# Reading a minibinder's interface with a DUF5000 protein

The target is a DUF5000 domain-containing protein from Bacteroidales, possibly just one domain of it: MRAYVKGDNLTELQASHAFPKFYDGQIGGGSYGYLNQAGSAGNSFTFDMKEVFKLSRFKFWPSLRAGAIGDVYRNVNITEFEMWGSPILDQTKPDSYWANNEDPSGTFKEDWVYIGYFARERLDLMGASDTEIWQRGAVDGDEFELPIDLSPVRYIRFFARATADGKPVPNNYWQLGELSFWGTNEIE

The starting design is a 63-residue minibinder: LKLYKITFKFYDVPGYLIVVKTIKEDDPDIEIPDVTIYIFIFKKDKNGIPGKEPEKVLEYKIN

Computed backbone of the complex, before any changes:
């Protein structure tokens, strides 16, 4: 499932800081992502979709405890993230190539296609009802359209940028529940 | 032209991180869509950290 590149820093998780476990029978119980520990570098992973896809849109769902409306934007759920994509993964590149520097010179950013920077709509800050917030987080997901001219990609590098608790990653916990992408595998 | 939905879902359970990847035909005109499901099982170390590579990968094709 996950292609691992040098510089991804999901390798240090501390079990004592694991988020609340779900148990069977809870609605909205789902997946927890693990966050890097305090002091860890970067907060990224690389997804391998197994084929090259021309992507049109995606959805994000947070990790939710059953009925916990506050988790939709809080409990260290990601609220902002950034993605790059590529049809290939060249693991012979040095560690510096994979660095997420603001200057793209000499990094993967010169070769990988920029997919975008995405911020979830903060319904909790816009006066939405608890019912509306739960419907978004537990059922509909946060939907994002992708650029119509986005090149087809197989690998997606995902960078957590902010959590519901307002602090920038990578030096804190973060979680997510699900990502879904839509696209075609027929490349024209 | 085939339309697909590709989903990654995370399950954090004792001893393992399980990631379910689904690649599904997403065409409303198709009565029985092709579906491929991958289940990646990452064993956690003594500190609860999942390994960089899955210990086991299961693949199921439906249709």
């Amino acid at each position: 499932m996950r292609a691992y590149v040098k510089g991804d820093n999901l390798t240090e998780l501390q079990a004592s800081h694991a988020f609340p476990k779900f148990y069977d029978g809870q609605i909205g119980g789902g997946s927890y992502g693990y966050l890097n520990q305090a002091g860890s570098a970067g907060n990224s992973f690389t997804f391998d979709m197994k084929e090259v896809f021309k992507l049109s849109r995606f959805k994000f769902w947070p990790s939710l405890r059953a009925g916990a409306i506050g988790d939709v934007y809080r409990n260290v759920n990601i609220t902002e993230f950034e993605m790059w994509g590529s049809p290939i993964l060249d693991q012979t590149k040095p560690d510096s190539y994979w660095a997420n520097n603001e200057d793209p010179s000499g990094t993967f950013k010169e070769d990988w296609v920029y997919i975008g920077y995405f911020a979830r709509e903060r319904l909790d800050l816009m006066g939405a009802s608890d019912t509306e917030i739960w419907q978004r987080g537990a059922v509909d997901g946060d939907e994002f359209e992708l650029p119509i001219d986005l090149s087809p990609v197989r690998y997606i590098r995902f960078f957590a940028r902010a959590t519901a608790d307002g602090k920038p990653v990578p030096n804190n916990y973060w979680q997510l529940g699900e990502l879904s992408f839509w696209g075609t595998n027929e490349i024209e | 032209l085939k339309l697909y939905k590709i989903t990654f879902k995370f399950y954090d359970v004792p001893g393992y991180l399980i990631v379910v990847k689904t690649i599904k035909e997403d065409d409303p005109d198709i009565e029985i869509p092709d579906v491929t499901i991958y289940i990646f099982i990452f064993k956690k170390d003594k500190n609860g950290i999942p390994g960089k590579e899955p210990e086991k990968v299961l693949e199921y094709k439906i249709n």

The binder's first strand pairs with the target strand spanning Leu179 to Gly183, laying side chains against the target's Phe45, Phe47, Met49, Phe53 and Phe181. All structures and effects here are computed from models of the interface, not measured.

Every mutation is in the binder. Each variant is made from, and compared with, the parent, meaning the best design so far.

## The pairing strand and a distant loop

What happens with Ile6→Phe, in the first strand?

Result: The mutation is predicted to be very harmful. Ile6 nestles against the target's Met49, Phe53 and Phe181, while the variant finds no reliable placement. A ring may be too bulky here.

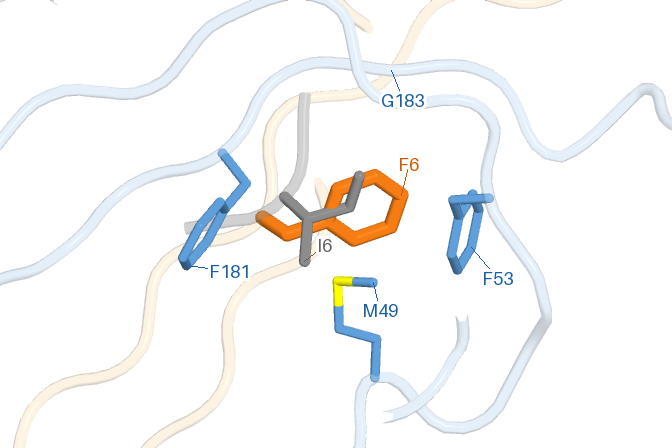
Ile6→Phe near target Met49, Phe53 and Phe181, with the old side chain gray, the new one orange and target residues blue. Dashes in these pictures mark polar contacts in a single prediction; the text goes by what most predictions agree on, which may be fewer bonds.

How does the loop mutation Gly51→Ala fare?

Result: The calculation favors it, and it becomes the parent. Gly51 has no stable contact, and alanine only grazes the target's Leu10 as the binder shifts. The contacts do not explain the gain, though alanine may stiffen the loop.

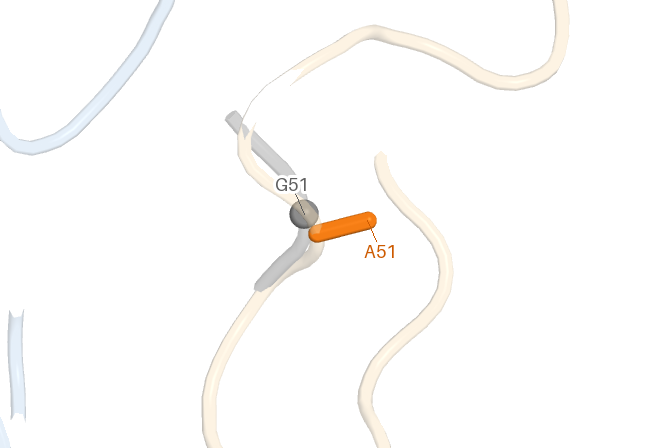
Gly51→Ala, with the old binder overlaid on the new pose and no target residue near enough to draw.

## The first strand's tip and neighboring strands

What about Asp12→Glu with Ile37→Leu, in the first and third strands?

Result: The pair is predicted to be harmless but no better, so the parent stays. Position 12 trades backbone pairing with target Tyr32 for contact with target Ala15 and Tyr34, while position 37 leaves target Tyr23.

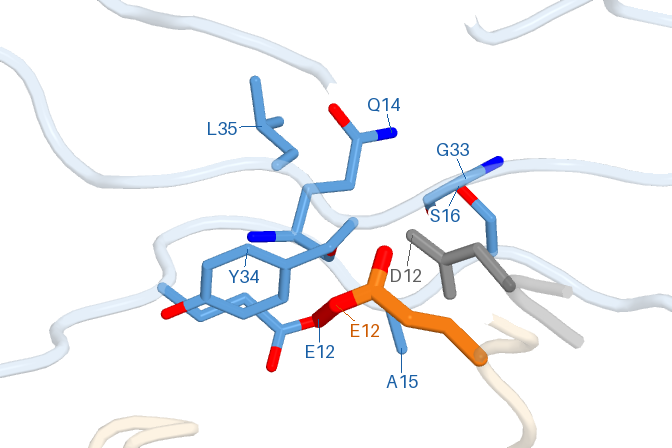
Asp12→Glu near target Ala15, Gly33 and Tyr34.

Do Tyr11→Arg and Tyr60→Asp, in the first and fourth strands, make a difference?

Result: This variant is disfavored and dropped. Position 11 moves from target Ile27 to Phe22, and Asp60 loses the tyrosine's contact with target Tyr23. Either replacement of a ring by a charge could be responsible.

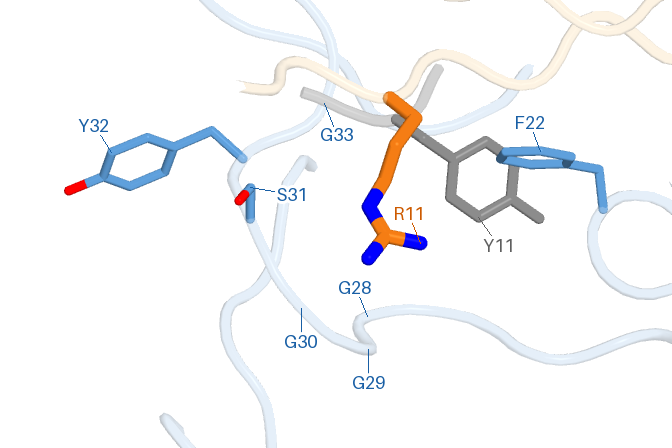
Tyr11→Arg near target Phe22, Ser31 and Tyr32.

What follows from Phe40→Tyr and Glu59→Arg, in the third and fourth strands?

Result: The calculation strongly disfavors them. In the parent, Phe40 rests on target Glu12, and Glu59 brushes target Ala15 and His17. The variant cannot be placed confidently, so the cause is unclear.

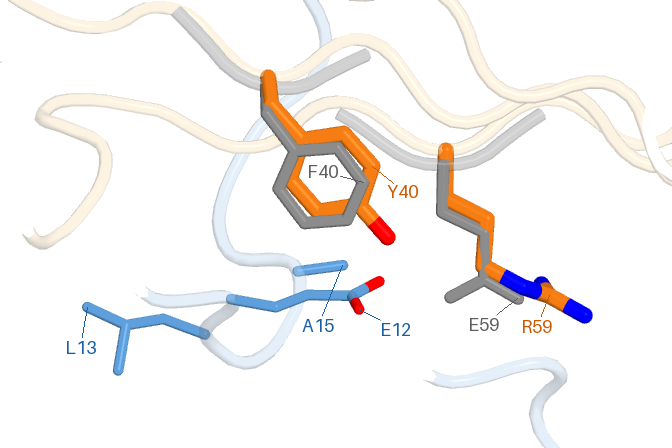
Phe40→Tyr and Glu59→Arg overlaid on the parent's pose, near target Glu12, Leu13 and Ala15.

How does Asp12→Thr do alongside Lys21→Leu, in the second strand?

Result: The combination is predicted to be helpful and is carried forward. Thr12 only skims the target around Tyr32. Lys21's salt bridge to target Glu12 and hydrogen bond to target Asp48 give way to leucine lying against target Met49 and Lys50. Nonpolar packing may suit that surface, but neither mutation is tested alone.

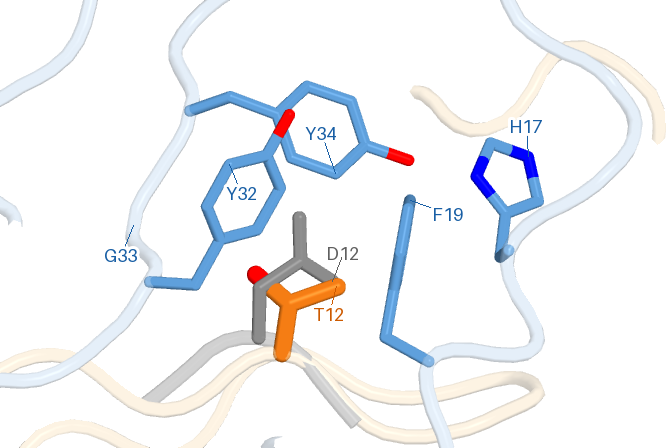
Asp12→Thr near target His17, Tyr32 and Gly33, with the old binder overlaid on the new pose.

## The central patch and its borders

What do Phe8→His, in the first strand, and Ile49→Asn, in a loop, bring?

Result: They are predicted to be very harmful and are discarded. His8 keeps the backbone pairing and hydrogen-bonds to the backbone of target Asp48, but loses Phe8's contact with target Phe181. Position 49 is marginal before and after, which suggests the polar ring is the problem.

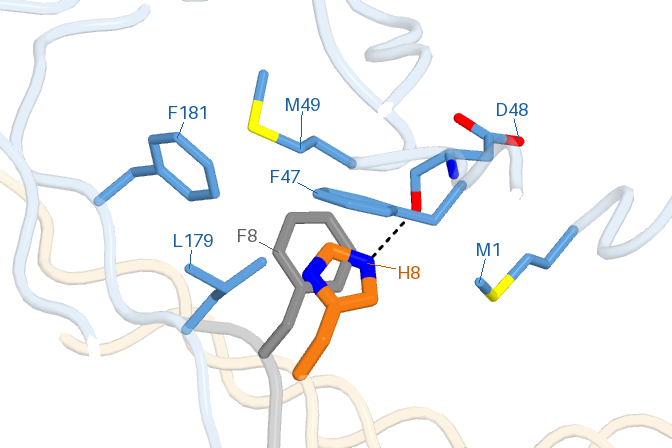
Phe8→His among target Phe47, Asp48, Met49 and Phe181.

Where do Thr12→Asp and Leu21→Arg lead?

Result: The variant is strongly disfavored and set aside. Asp12 makes no lasting contact. Arg21 exchanges leucine's packing for a salt bridge to target Glu51 and a hydrogen bond to target Met49's backbone. These polar links may not repay the lost packing.

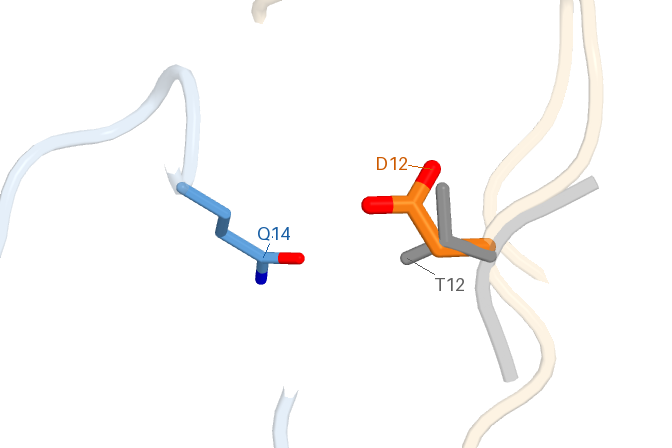
Thr12→Asp near target Gln14, with the old binder overlaid on the new pose.

What happens when Phe10→Gln joins the loop mutation Asp26→Lys?

Result: The calculation strongly disfavors the pair, and the parent stands. Phe10 lies against target Phe45, Phe47 and Leu176, whereas glutamine merely brushes target Tyr32 and Gly33. Lys26 also loses aspartate's hydrogen bond to target Trp182, so either loss could matter.

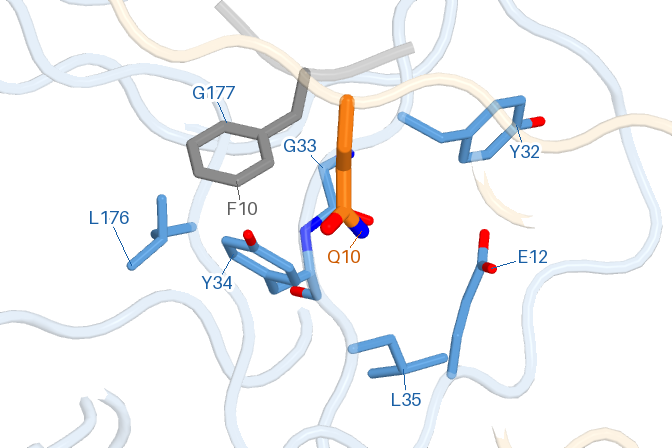
Phe10→Gln near target Tyr32, Gly33 and Leu176.

How does Phe42→Ala, in the third strand, compare?

Result: It is predicted to be harmless, without enough gain to be kept. The ring's contacts with target Met1, Arg2 and Ala3 disappear, suggesting that they contribute little.

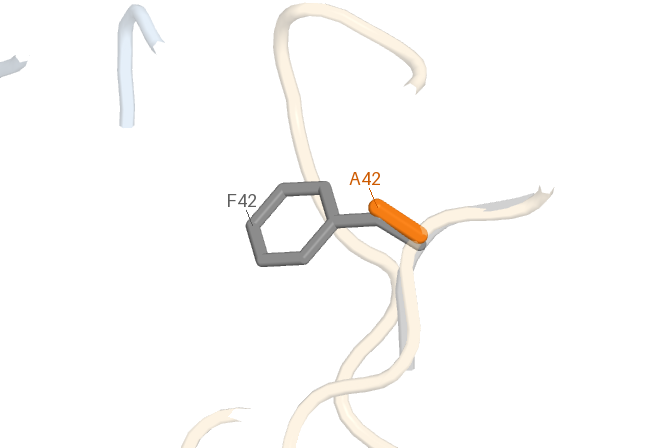
Phe42→Ala, with the old binder overlaid on the new pose and no target residue near enough to draw.

## The N-terminal end and the loops

What comes of Leu3→Arg, early in the first strand, with Gly48→Tyr in a loop?

Result: Together they are favored, giving a new parent. Position 3 goes from resting on target Gly183 to grazing it and Thr184. Tyr48 has no consistent contact, where glycine skimmed target Glu12. The binder shifts, and these contacts leave the gain unexplained.

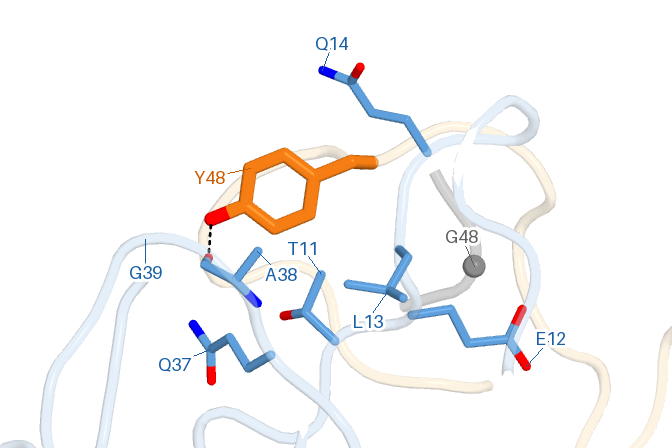
Gly48→Tyr near target Glu12, Gln37 and Ala38, with the old binder overlaid on the new pose.

What is the effect of Leu1→Met with Lys9→Glu?

Result: They are predicted to be neutral and are not kept. Met1 retains leucine's contact with target Thr184 but not Glu186. Position 9 leaves target Ile27 and sits beside the like-charged target Glu178, with no evident net cost.

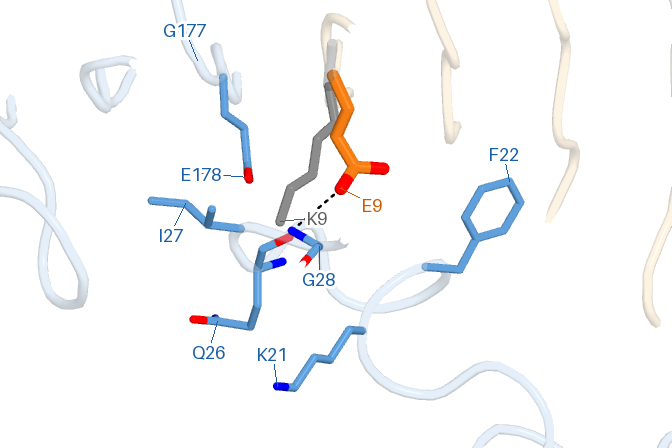
Lys9→Glu near target Ile27 and Glu178.

And Leu1→Arg alone?

Result: This mutation is predicted to be harmless, and the parent is unchanged. Arginine likewise keeps target Thr184 and loses Glu186. The probably exposed terminus seems to accept varied chemistry.

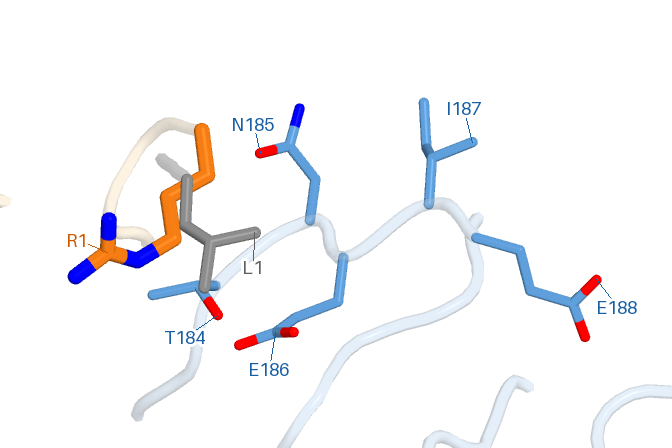
Leu1→Arg near target Thr184 and Glu186.

## Along the strands

How do Tyr4→Leu and Phe8→Glu fare in the first strand?

Result: The pair is predicted to be very harmful and is dropped. Leu4 preserves tyrosine's contacts with target Phe53 and Asn185. Glu8 still touches target Phe47 but loses Met49 and Phe181, making a charge in this oily patch the likelier cause.

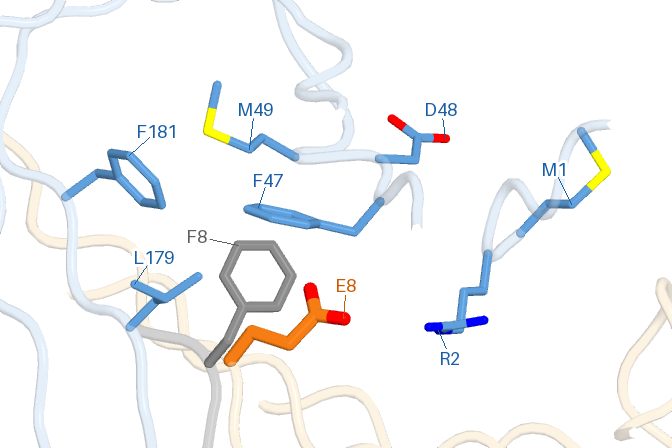
Phe8→Glu among target Phe47, Met49 and Phe181.

What about Thr12→Asp with Val20→Ile, in the second strand?

Result: The calculation favors this variant, which becomes the parent. Asp12 rests on target Tyr32 instead of hydrogen-bonding to its backbone, and Ile20 just reaches target Phe22, where valine had no stable contact. The binder's Leu17 and Pro54 settle onto target Phe45, which may explain the gain. Since aspartate is acceptable here, Leu21→Arg probably caused the earlier setback.

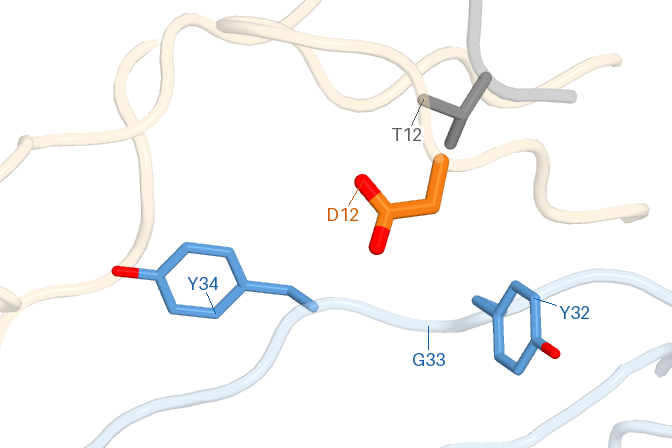
Thr12→Asp near target Tyr32, Gly33 and Tyr34.

What do Phe10→Arg and the fourth-strand mutation Val57→Glu do?

Result: They are strongly disfavored and left behind. Arg10 touches target Leu35 but abandons Phe45, Phe47, Leu176 and the backbone pairing with Gly177. Glu57 forms a salt bridge to target Lys50 where valine had no contact, apparently too little compensation.

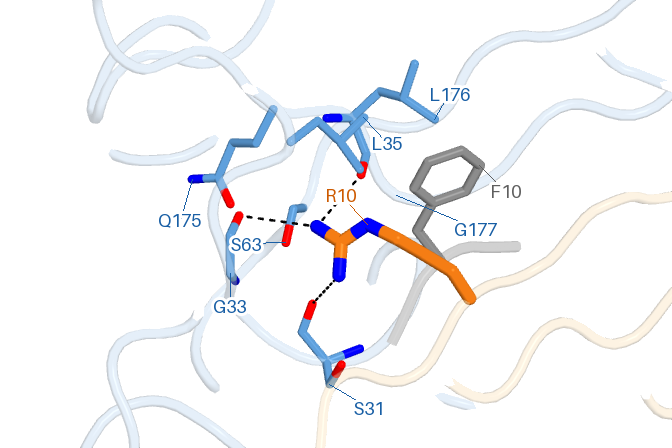
Phe10→Arg near target Leu35, Leu176 and Gly177.

How does Phe8→Met do with Ile23→Val, in the second strand?

Result: The variant is predicted to be harmful, so the parent stays. Met8 keeps target Phe47 and reaches Met1 and Phe45, but loses Met49 and Phe181. Position 23 touches only lightly either way. A flexible nonpolar chain may be an incomplete substitute for the ring.

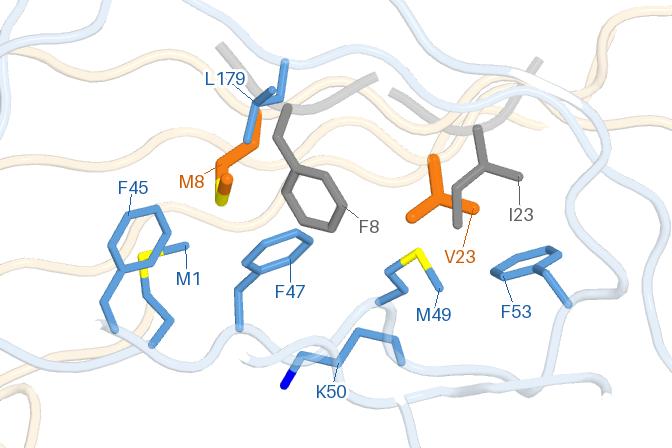
Phe8→Met and Ile23→Val near target Phe45, Phe47, Met49 and Phe53.

What happens with Phe8→Tyr and Val57→Phe?

Result: The calculation strongly disfavors them, and neither is kept. Phe8 fills the nonpolar patch and Val57 has no stable contact, but the variant has no dependable pose. A buried hydroxyl or the bulk at position 57 could be responsible.

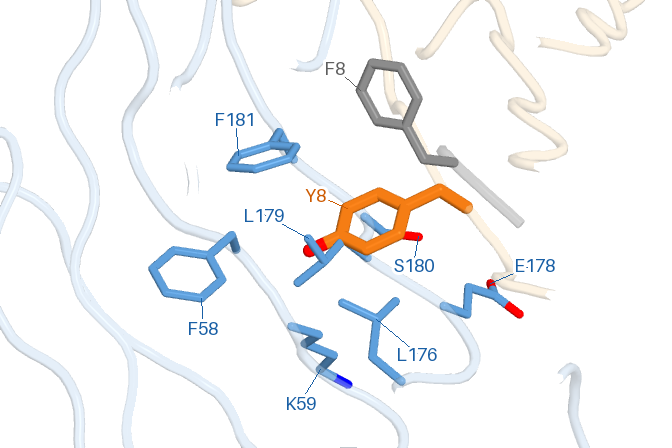
Phe8→Tyr overlaid on the parent's pose, near target Leu179 and Phe181.

## What the target wants

The best design carries Leu3→Arg, Val20→Ile, Lys21→Leu, Gly48→Tyr and Gly51→Ala, with position 12 back at aspartate. It is strongly favored over the start, and its interface is confidently predicted.

Its sequence is: LKRYKITFKFYDVPGYLIVILTIKEDDPDIEIPDVTIYIFIFKKDKNYIPAKEPEKVLEYKIN

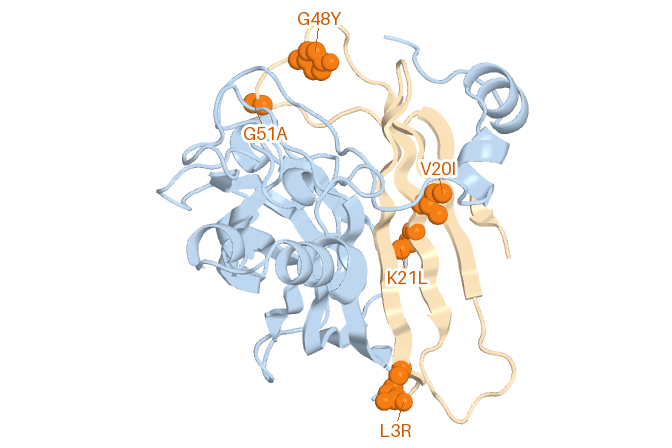
The final complex, with the target pale blue, the binder pale orange and side chains that differ from the start as orange spheres.

The predictions favor a binder strand whose Tyr4, Ile6, Phe8 and Phe10 pair with the backbone of target Gly183, Phe181, Leu179 and Gly177, respectively, while covering the adjoining nonpolar patch. Position 6 prefers isoleucine to phenylalanine. Positions 8 and 10 appear to need phenylalanine, although every replacement there came with a second mutation. Leucine seems to suit position 21, against target Met49 and Lys50, while the binder's positions 1 and 42 are more forgiving.

The calculations argue against extra bulk at position 6, polar or charged side chains at 8 and 10, and giving up nonpolar packing for a salt bridge at the edge.